The target is the Roadblock/LAMTOR2 domain-containing protein from Candidatus Bathyarchaeota, and the binder is a minibinder of 71 residues.

Target sequence: MLDTADVEELESAAPSRDLDTPQLMEGVGPSPDGALASLEEIVSALRRVREDVGQISELSSEEGKLVEAFSLALLKLMTPLAKSIPVDPSALPGELGEVERANINPKGELIVLYRDGGMEAIDLRSAENRDLLVEVAKEVIPRFTGLISERRERIERRMGFLAAVTRELQNIAEALSHAFE
Starting binder sequence: SMTPKEKELLKLGKRLEAPEKYMEWVENELEEMEETGDDDEFQREDLEDFLEMLQDRRRKVIEEIARVKRQ

Backbone model:
Amino acid sequence: MLDTADVEELESAAPSRDLDTPQLMEGVGPSPDGALASLEEIVSALRRVREDVGQISELSSEEGKLVEAFSLALLKLMTPLAKSIPVDPSALPGELGEVERANINPKGELIVLYRDGGMEAIDLRSAENRDLLVEVAKEVIPRFTGLISERRERIERRMGFLAAVTRELQNIAEALSHAFE
Amino acid sequence: SMTPKEKELLKLGKRLEAPEKYMEWVENELEEMEETGDDDEFQREDLEDFLEMLQDRRRKVIEEIARVKRQ
């Protein structure tokens, strides 16, 4: 309750056009306690805004570092697993437009083919693409389980072949050793 | 200043840059997979499909360039 009745009385005859605002120095002549209390409330609100802006600035800086670490880790993991990973166009934000095909590469580029024939390479490491990076990661991370499983199966098949062939080669070498004594 | 035809050809020429760049990238990756024998069937098929789509887009731009030049 910072305004006083005498401030209200001074302004009541005018249409309340103003508001607001604009009565910076000219209208400060009303009750000094009421005017100071109203000004103090405004200044206090602005100080809270300044503090909130400062907190947002610090959070944004911390987010940037986290996004950079996240993207580097994700792309480093992708490098040994896949040269390219398809991303379902339905998982991409509609603001991109009508997407027909999308693939991410280990450089962090999302290569987008649009239904109208256009195409674009979007750098997911760029600050303006943080939301897109998160959406693409939601598609890519589940694919790593399948990619690892496929690589394990290939290694197991090679090991099976090598073990079986090596055993037979050793048997032949032993037989030849006896034959040429 | 450039004529409308010349402006159209410039725009179409710029539209070739991305398909050709990424066709080269995909072709190099497929060649590397063949040379090393590190052949993931799903990955190869996906890259081959992607290459086909890039080739189709390049072809359509080349056809449009030819159409504009005949005007």

The structures are computed, and so is every outcome, read from how a structure prediction model scores one interface against another; nothing here is measured.

What happens if the binder's D46, on its second helix, becomes a serine? D46S is predicted to be damaging, so the parent remains the starting design. In that parent, D46 forms a salt bridge with the target's R101, hydrogen-bonds to N103 and touches P86, while its own backbone hydrogen-bonds to R101. S46 instead sits against A82 and hydrogen-bonds to the backbone of K83. The binder shifts, and its W25 loses S84, N105 and I111. The likely reason is charge: a neutral serine cannot replace the salt bridge to R101.

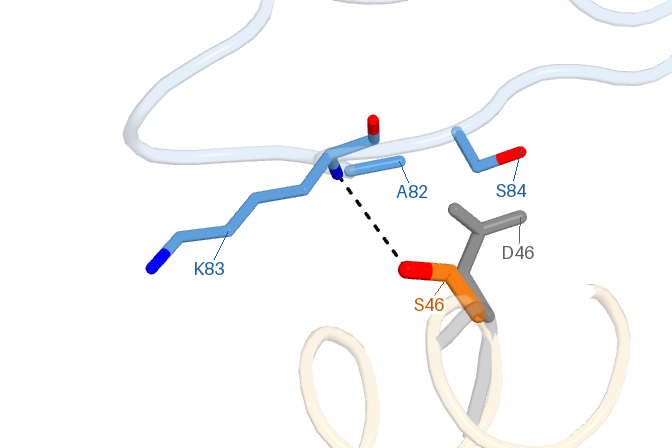
D46S, with the old binder laid onto the new pose, beside the target's A82, K83 and S84; the old side chain is gray, the new one orange and the target blue. The close-ups each come from a single predicted structure, whose polar contacts are dashed; the description keeps to bonds found in a majority of the models.

If charge matters there, does a longer acid do as well? The edit is D46E, and it too is disfavored by the calculation; the parent stays. E46 keeps the salt bridge with the target's R101, the hydrogen bond to N103 and the contact with P86, but the backbone hydrogen bond to R101 is gone. Nearby, the binder's W25 loses S84, and the salt bridge to R154 passes from D38 to D40. Glutamate's extra length may disturb the fit, though the contacts, many of them preserved, do not fully explain the result.

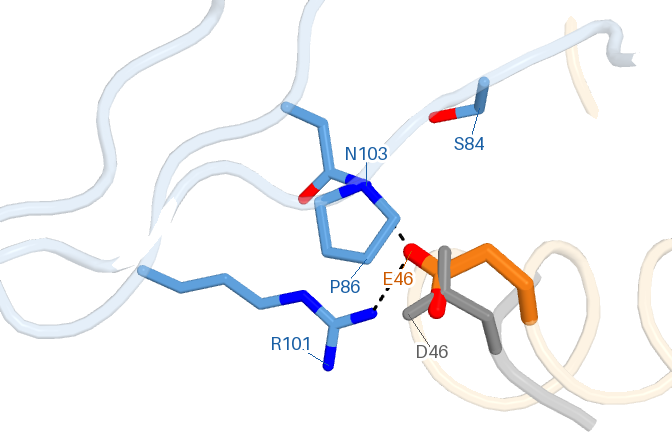
D46E beside the target's S84, P86, R101 and N103.

Now consider a candidate with three edits at once: R15W on the first helix, with D46N and R57H on the second. Does the combination help? It is predicted to be advantageous, and it becomes the new parent. R15 had no steady contact with the target, whereas W15 lies against D116, G117 and G118. N46 gives up R101 and N103 for A82 and the backbone of S84. R57 had a salt bridge with E100, contacts with L113 and G117, and hydrogen bonds to the backbone of Y114, G117 and G118. H57 keeps L113 and G117, adds M119, and hydrogen-bonds to the backbone of G117 alone. The pose shifts, and W25 trades S84, N105 and I111 for K83. The broad aromatic surface of W15 plausibly contributes, but the edits arrive together and none can be credited alone.

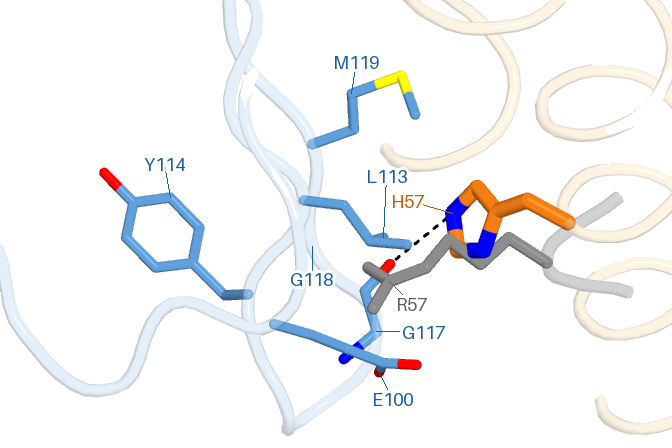
R57H beside the target's E100, L113, Y114, G117, G118 and M119.

In this new parent, the binder's D40, in the loop between the helices, forms a salt bridge with the target's R151. Can a small, neutral threonine stand in? D40T is predicted to be strongly damaging, and the parent is kept. T40 has only marginal contact with L81, R151 and R154. The neighbors change as well: E41 loses its salt bridge with R158, and F42 leaves R151 and R154 for L147. Losing the negative charge beside an arginine-rich surface is the probable cause.

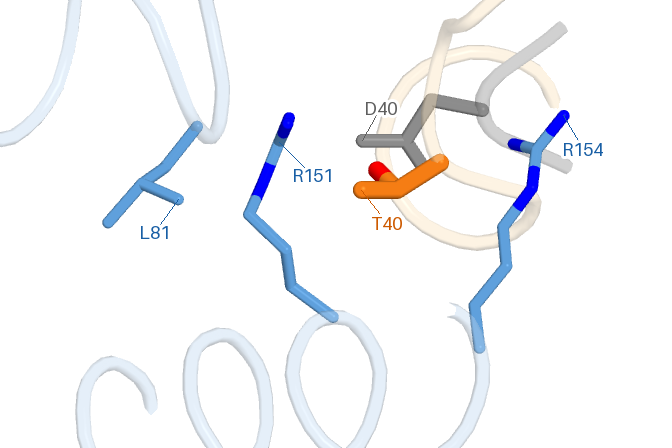
D40T, with the old binder laid onto the new pose, beside the target's L81, R151 and R154.

What of another acid, E29 on the first helix, which pairs with the target's K83? The edit E29Q keeps the side chain's size and removes its charge. The calculation disfavors it heavily, so the parent does not change. The model is no longer sure how this candidate docks, which leaves no reliable new contacts to compare. Glutamine cannot form the salt bridge with K83, and that loss probably matters.

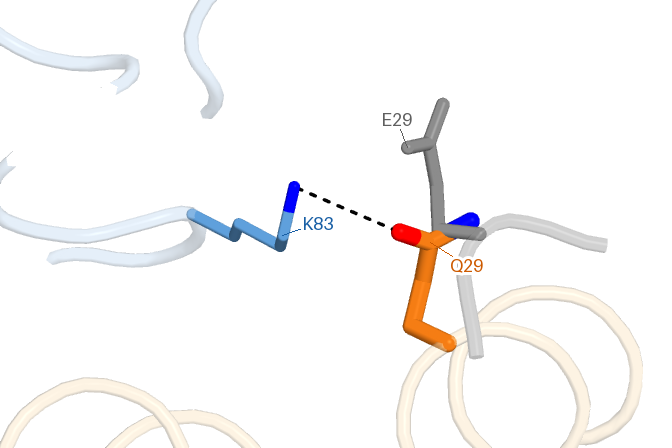
E29Q beside the target's K83.

Can an edit matter where the binder touches nothing? D39 sits in the loop without a steady target contact, and D39P puts a proline there. The edit is favored by the calculation and is carried forward into the parent. P39 makes no steady contact either. The recorded gain is at N46, which now hydrogen-bonds to the backbone of the target's K83 as well as S84. Proline restricts a backbone, which may suit this loop, but the contacts alone do not show why the candidate improves.

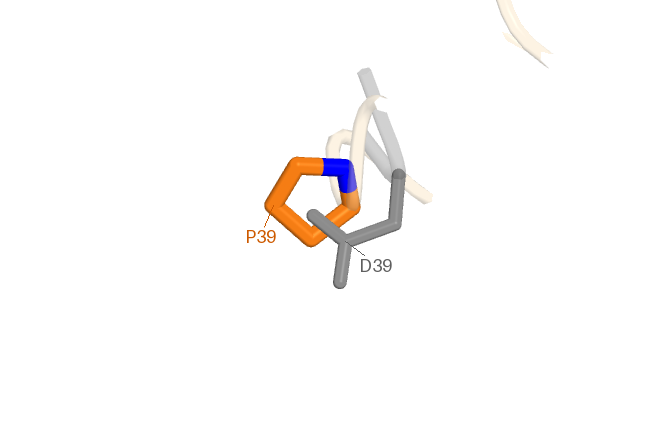
D39P, in a stretch of the binder with no target residue close enough to be drawn.

How would the parent take Y22R on the first helix together with F50Q and H57W on the second? This candidate is predicted to be severely damaging and is set aside. Y22 hydrogen-bonds to the target's E109 and rests against I111 and A121; R22 meets M119 instead. F50 lies against S84, N103 and I111, while Q50 has only slight contact with N105, E109 and I111. W57 covers R101, A102, N103, I111, L113 and M119, but loses H57's contact with G117 and the hydrogen bond to its backbone. The whole pose is different. Trading F50's aromatic ring for a polar side chain may weaken the contact with I111, though the edits cannot be separated.

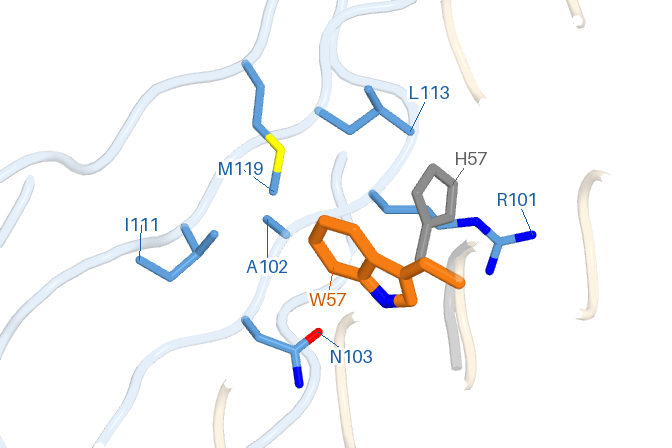
H57W, with the old binder laid onto the new pose, beside the target's R101, A102, N103, I111, L113 and M119.

Does W15 earn its place in the parent? The edit W15Q tests it alone. It is strongly disfavored by the calculation, and the tryptophan stays. In the parent, W15 covers the target's D116, G117 and G118; with Q15, the model settles on no dependable pose. Glutamine is smaller and has no aromatic ring, so it probably cannot supply the same contact surface.

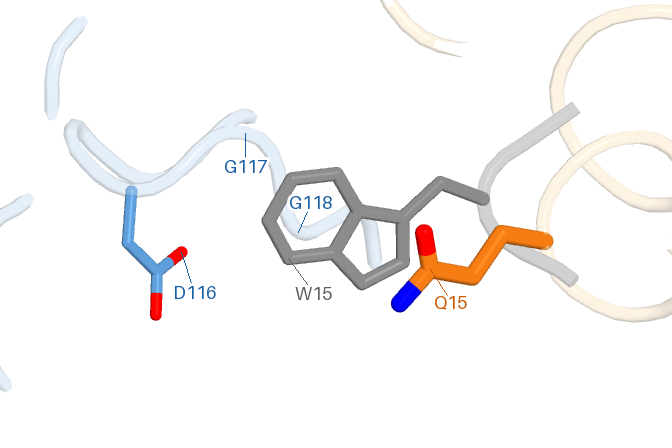
W15Q beside the target's D116, G117 and G118.

Three neighbors on the second helix change next: E41K, F42L and N46S. Can the parent absorb them? No: the set is predicted to be highly damaging, and the parent stands. There, E41 forms salt bridges with the target's R154 and R158, F42 lies against R151 and R154, and N46 touches A82 while hydrogen-bonding to the backbone of K83 and S84. The new arrangement is too uncertain to read. A lysine at 41 would bring positive charge towards arginines, a likely problem, but the blame cannot be divided among the edits.

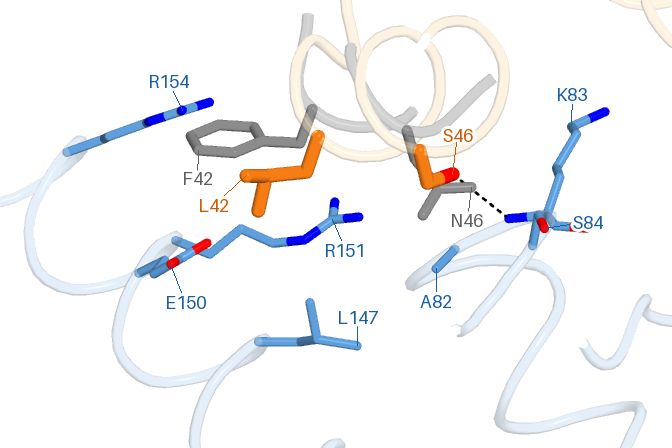
F42L and N46S beside the target's A82, K83, S84, L147, E150, R151 and R154.

Suppose acids are removed at two positions and one is added at a third: D40P, E45A and N46E. Does the balance hold? The calculation disfavors this candidate by a wide margin, and the parent is unchanged. It loses D40, which pairs with the target's R151, and E45, which pairs with R154. It also replaces N46, with its hydrogen bonds to the backbone of K83 and S84. No trustworthy pose emerges. Lost negative charge near the arginines is a reasonable suspect, but the share of each edit is unknown.

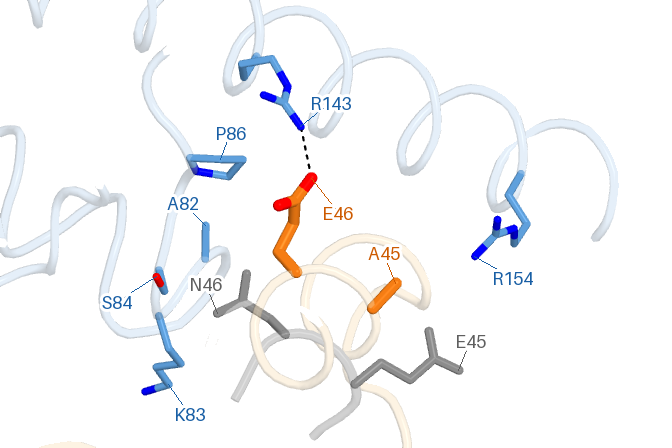
N46E and E45A beside the target's A82, K83, S84, P86, R143 and R154.

What if E45 alone has its charge reversed? E45R is predicted to be very damaging, so glutamate remains in the parent. E45 forms a salt bridge with the target's R154; R45 finds no steady contact. The disturbance spreads along the binder, with E41 losing R158, F42 losing R151 and N46 losing A82. Like charges repel, so an arginine facing R154 is the probable cause.

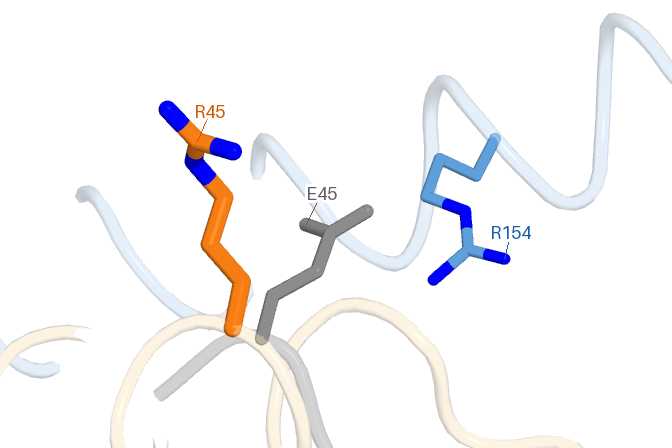
E45R beside the target's R154.

How does the parent respond to A18S and Y22E on the first helix, combined with L47F on the second? Very poorly: the set is strongly disfavored by the calculation and is not kept. S18 still touches the target's M119, as A18 does. F47 gains contact with K83 and S84, where L47 has little. E22, however, loses the tyrosine's hydrogen bond to E109 and its contacts with I111 and A121, and now brings a negative charge close to E109. Elsewhere W25 loses K83 and H57 loses M119. Repulsion between E22 and E109 is the likeliest trouble, though no edit is tested alone.

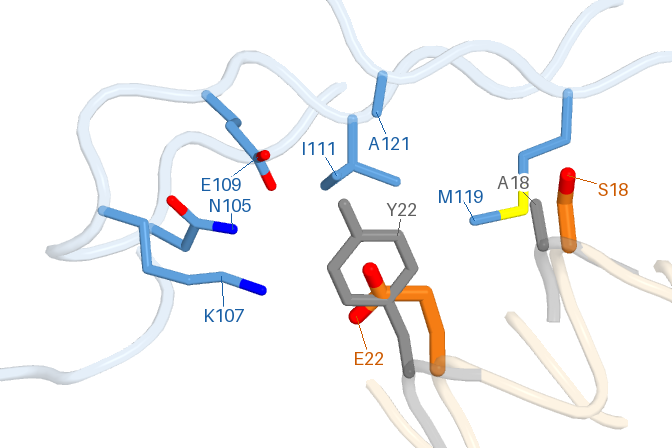
Y22E and A18S beside the target's N105, K107, E109, I111, M119 and A121.

H57 both touches the target's L113, G117 and M119 and hydrogen-bonds to the backbone of G117. Would a purely greasy side chain do? H57L is predicted to be badly damaging, and histidine is retained. The candidate gives no pose firm enough to compare. Leucine can offer nonpolar contact, but its side chain cannot form the hydrogen bond to G117, which may be what is missed.

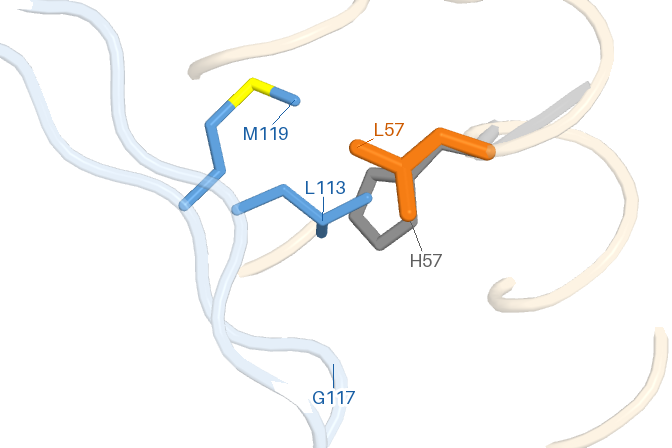
H57L, laid onto the parent's pose, beside the target's L113, G117 and M119.

Further up the second helix, Q43 hydrogen-bonds to the backbone of the target's T79 and K83 and rests against A82 and K83. Could a longer, positive side chain reach as well? Q43R is disfavored by the calculation, again by a large margin, and the parent keeps its glutamine. The model commits to no clear pose. Arginine places a positive charge near K83, which is also positive, and this probably counts against it.

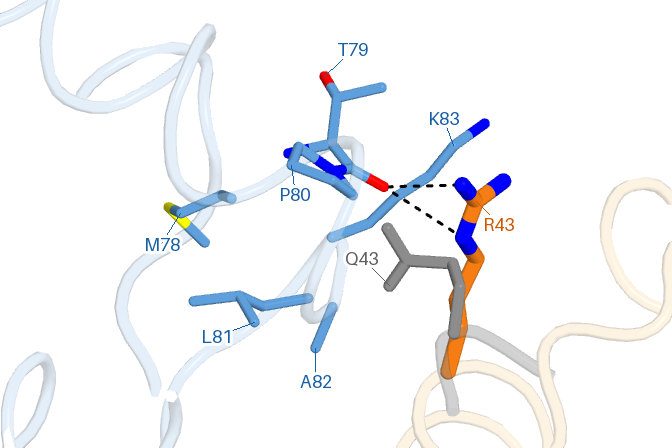
Q43R beside the target's M78, T79, P80, L81, A82 and K83.

Finally, take P19D and E29D on the first helix with M53Q on the second. Is this mix acceptable? It is predicted to be extremely damaging, and the parent survives intact. There, P19 touches the target's M119, E29 pairs with K83, and M53 lies against R101 and M119. The new pose cannot be trusted in detail. Polar replacements at 19 and 53 probably suit M119 less well, while E29D keeps the charge on a shorter side chain; their separate effects remain unknown.

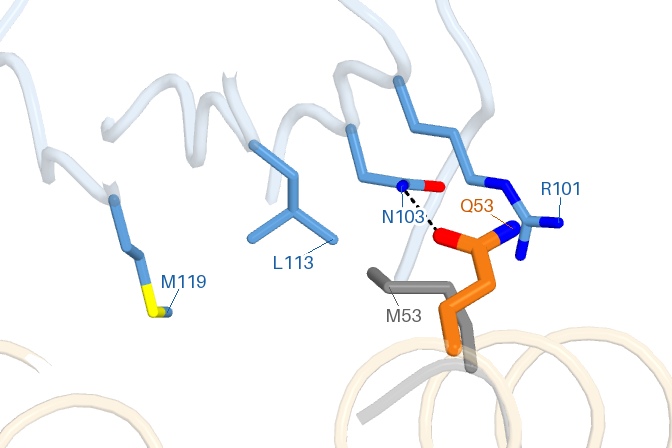
M53Q beside the target's R101, N103, L113 and M119.

The best design is therefore the parent carrying R15W, D39P, D46N and R57H, which the calculation favors strongly over the starting binder.

Final binder sequence: SMTPKEKELLKLGKWLEAPEKYMEWVENELEEMEETGDPDEFQRENLEDFLEMLQDHRRKVIEEIARVKRQ

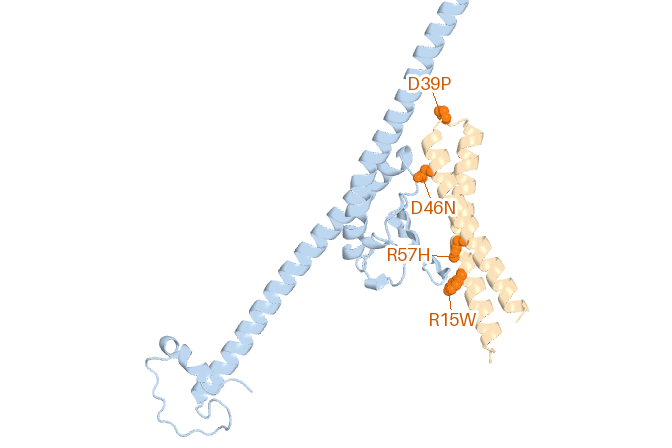
The whole final complex, with the target in pale blue, the binder in pale orange and the side chains that differ from the start as orange spheres.

What, then, does this target want from a binder? The predictions favor negative charge opposite its basic residues. E29 faces K83, D40 faces R151, and E45 faces R154; single edits that neutralize or reverse these charges all fare far worse. E41 pairs with R154 and R158, but is changed only in company, so its own weight is less certain.

Around D116, G117 and G118, the predictions favor a broad aromatic side chain, W15. Next to it, H57 combines contact with L113 and M119 and a hydrogen bond to the backbone of G117, and leucine does not replace it. Q43 suits the backbone of T79 and K83 better than arginine does.

Position 46 depends on its surroundings: serine and glutamate each lose to aspartate in the starting design, while asparagine appears in the favored combination. Y22, F42, F50 and M53 offer aromatic or nonpolar contact, and the sets that alter them all fail, though none isolates their roles. The loop accepts proline at 39.

What the predictions advise against is positive charge facing K83 or the arginines, loss of the acids that pair with them, and a small polar side chain in place of W15. An acid at 22, close to E109, also looks unwise, with the doubt that belongs to a combined trial.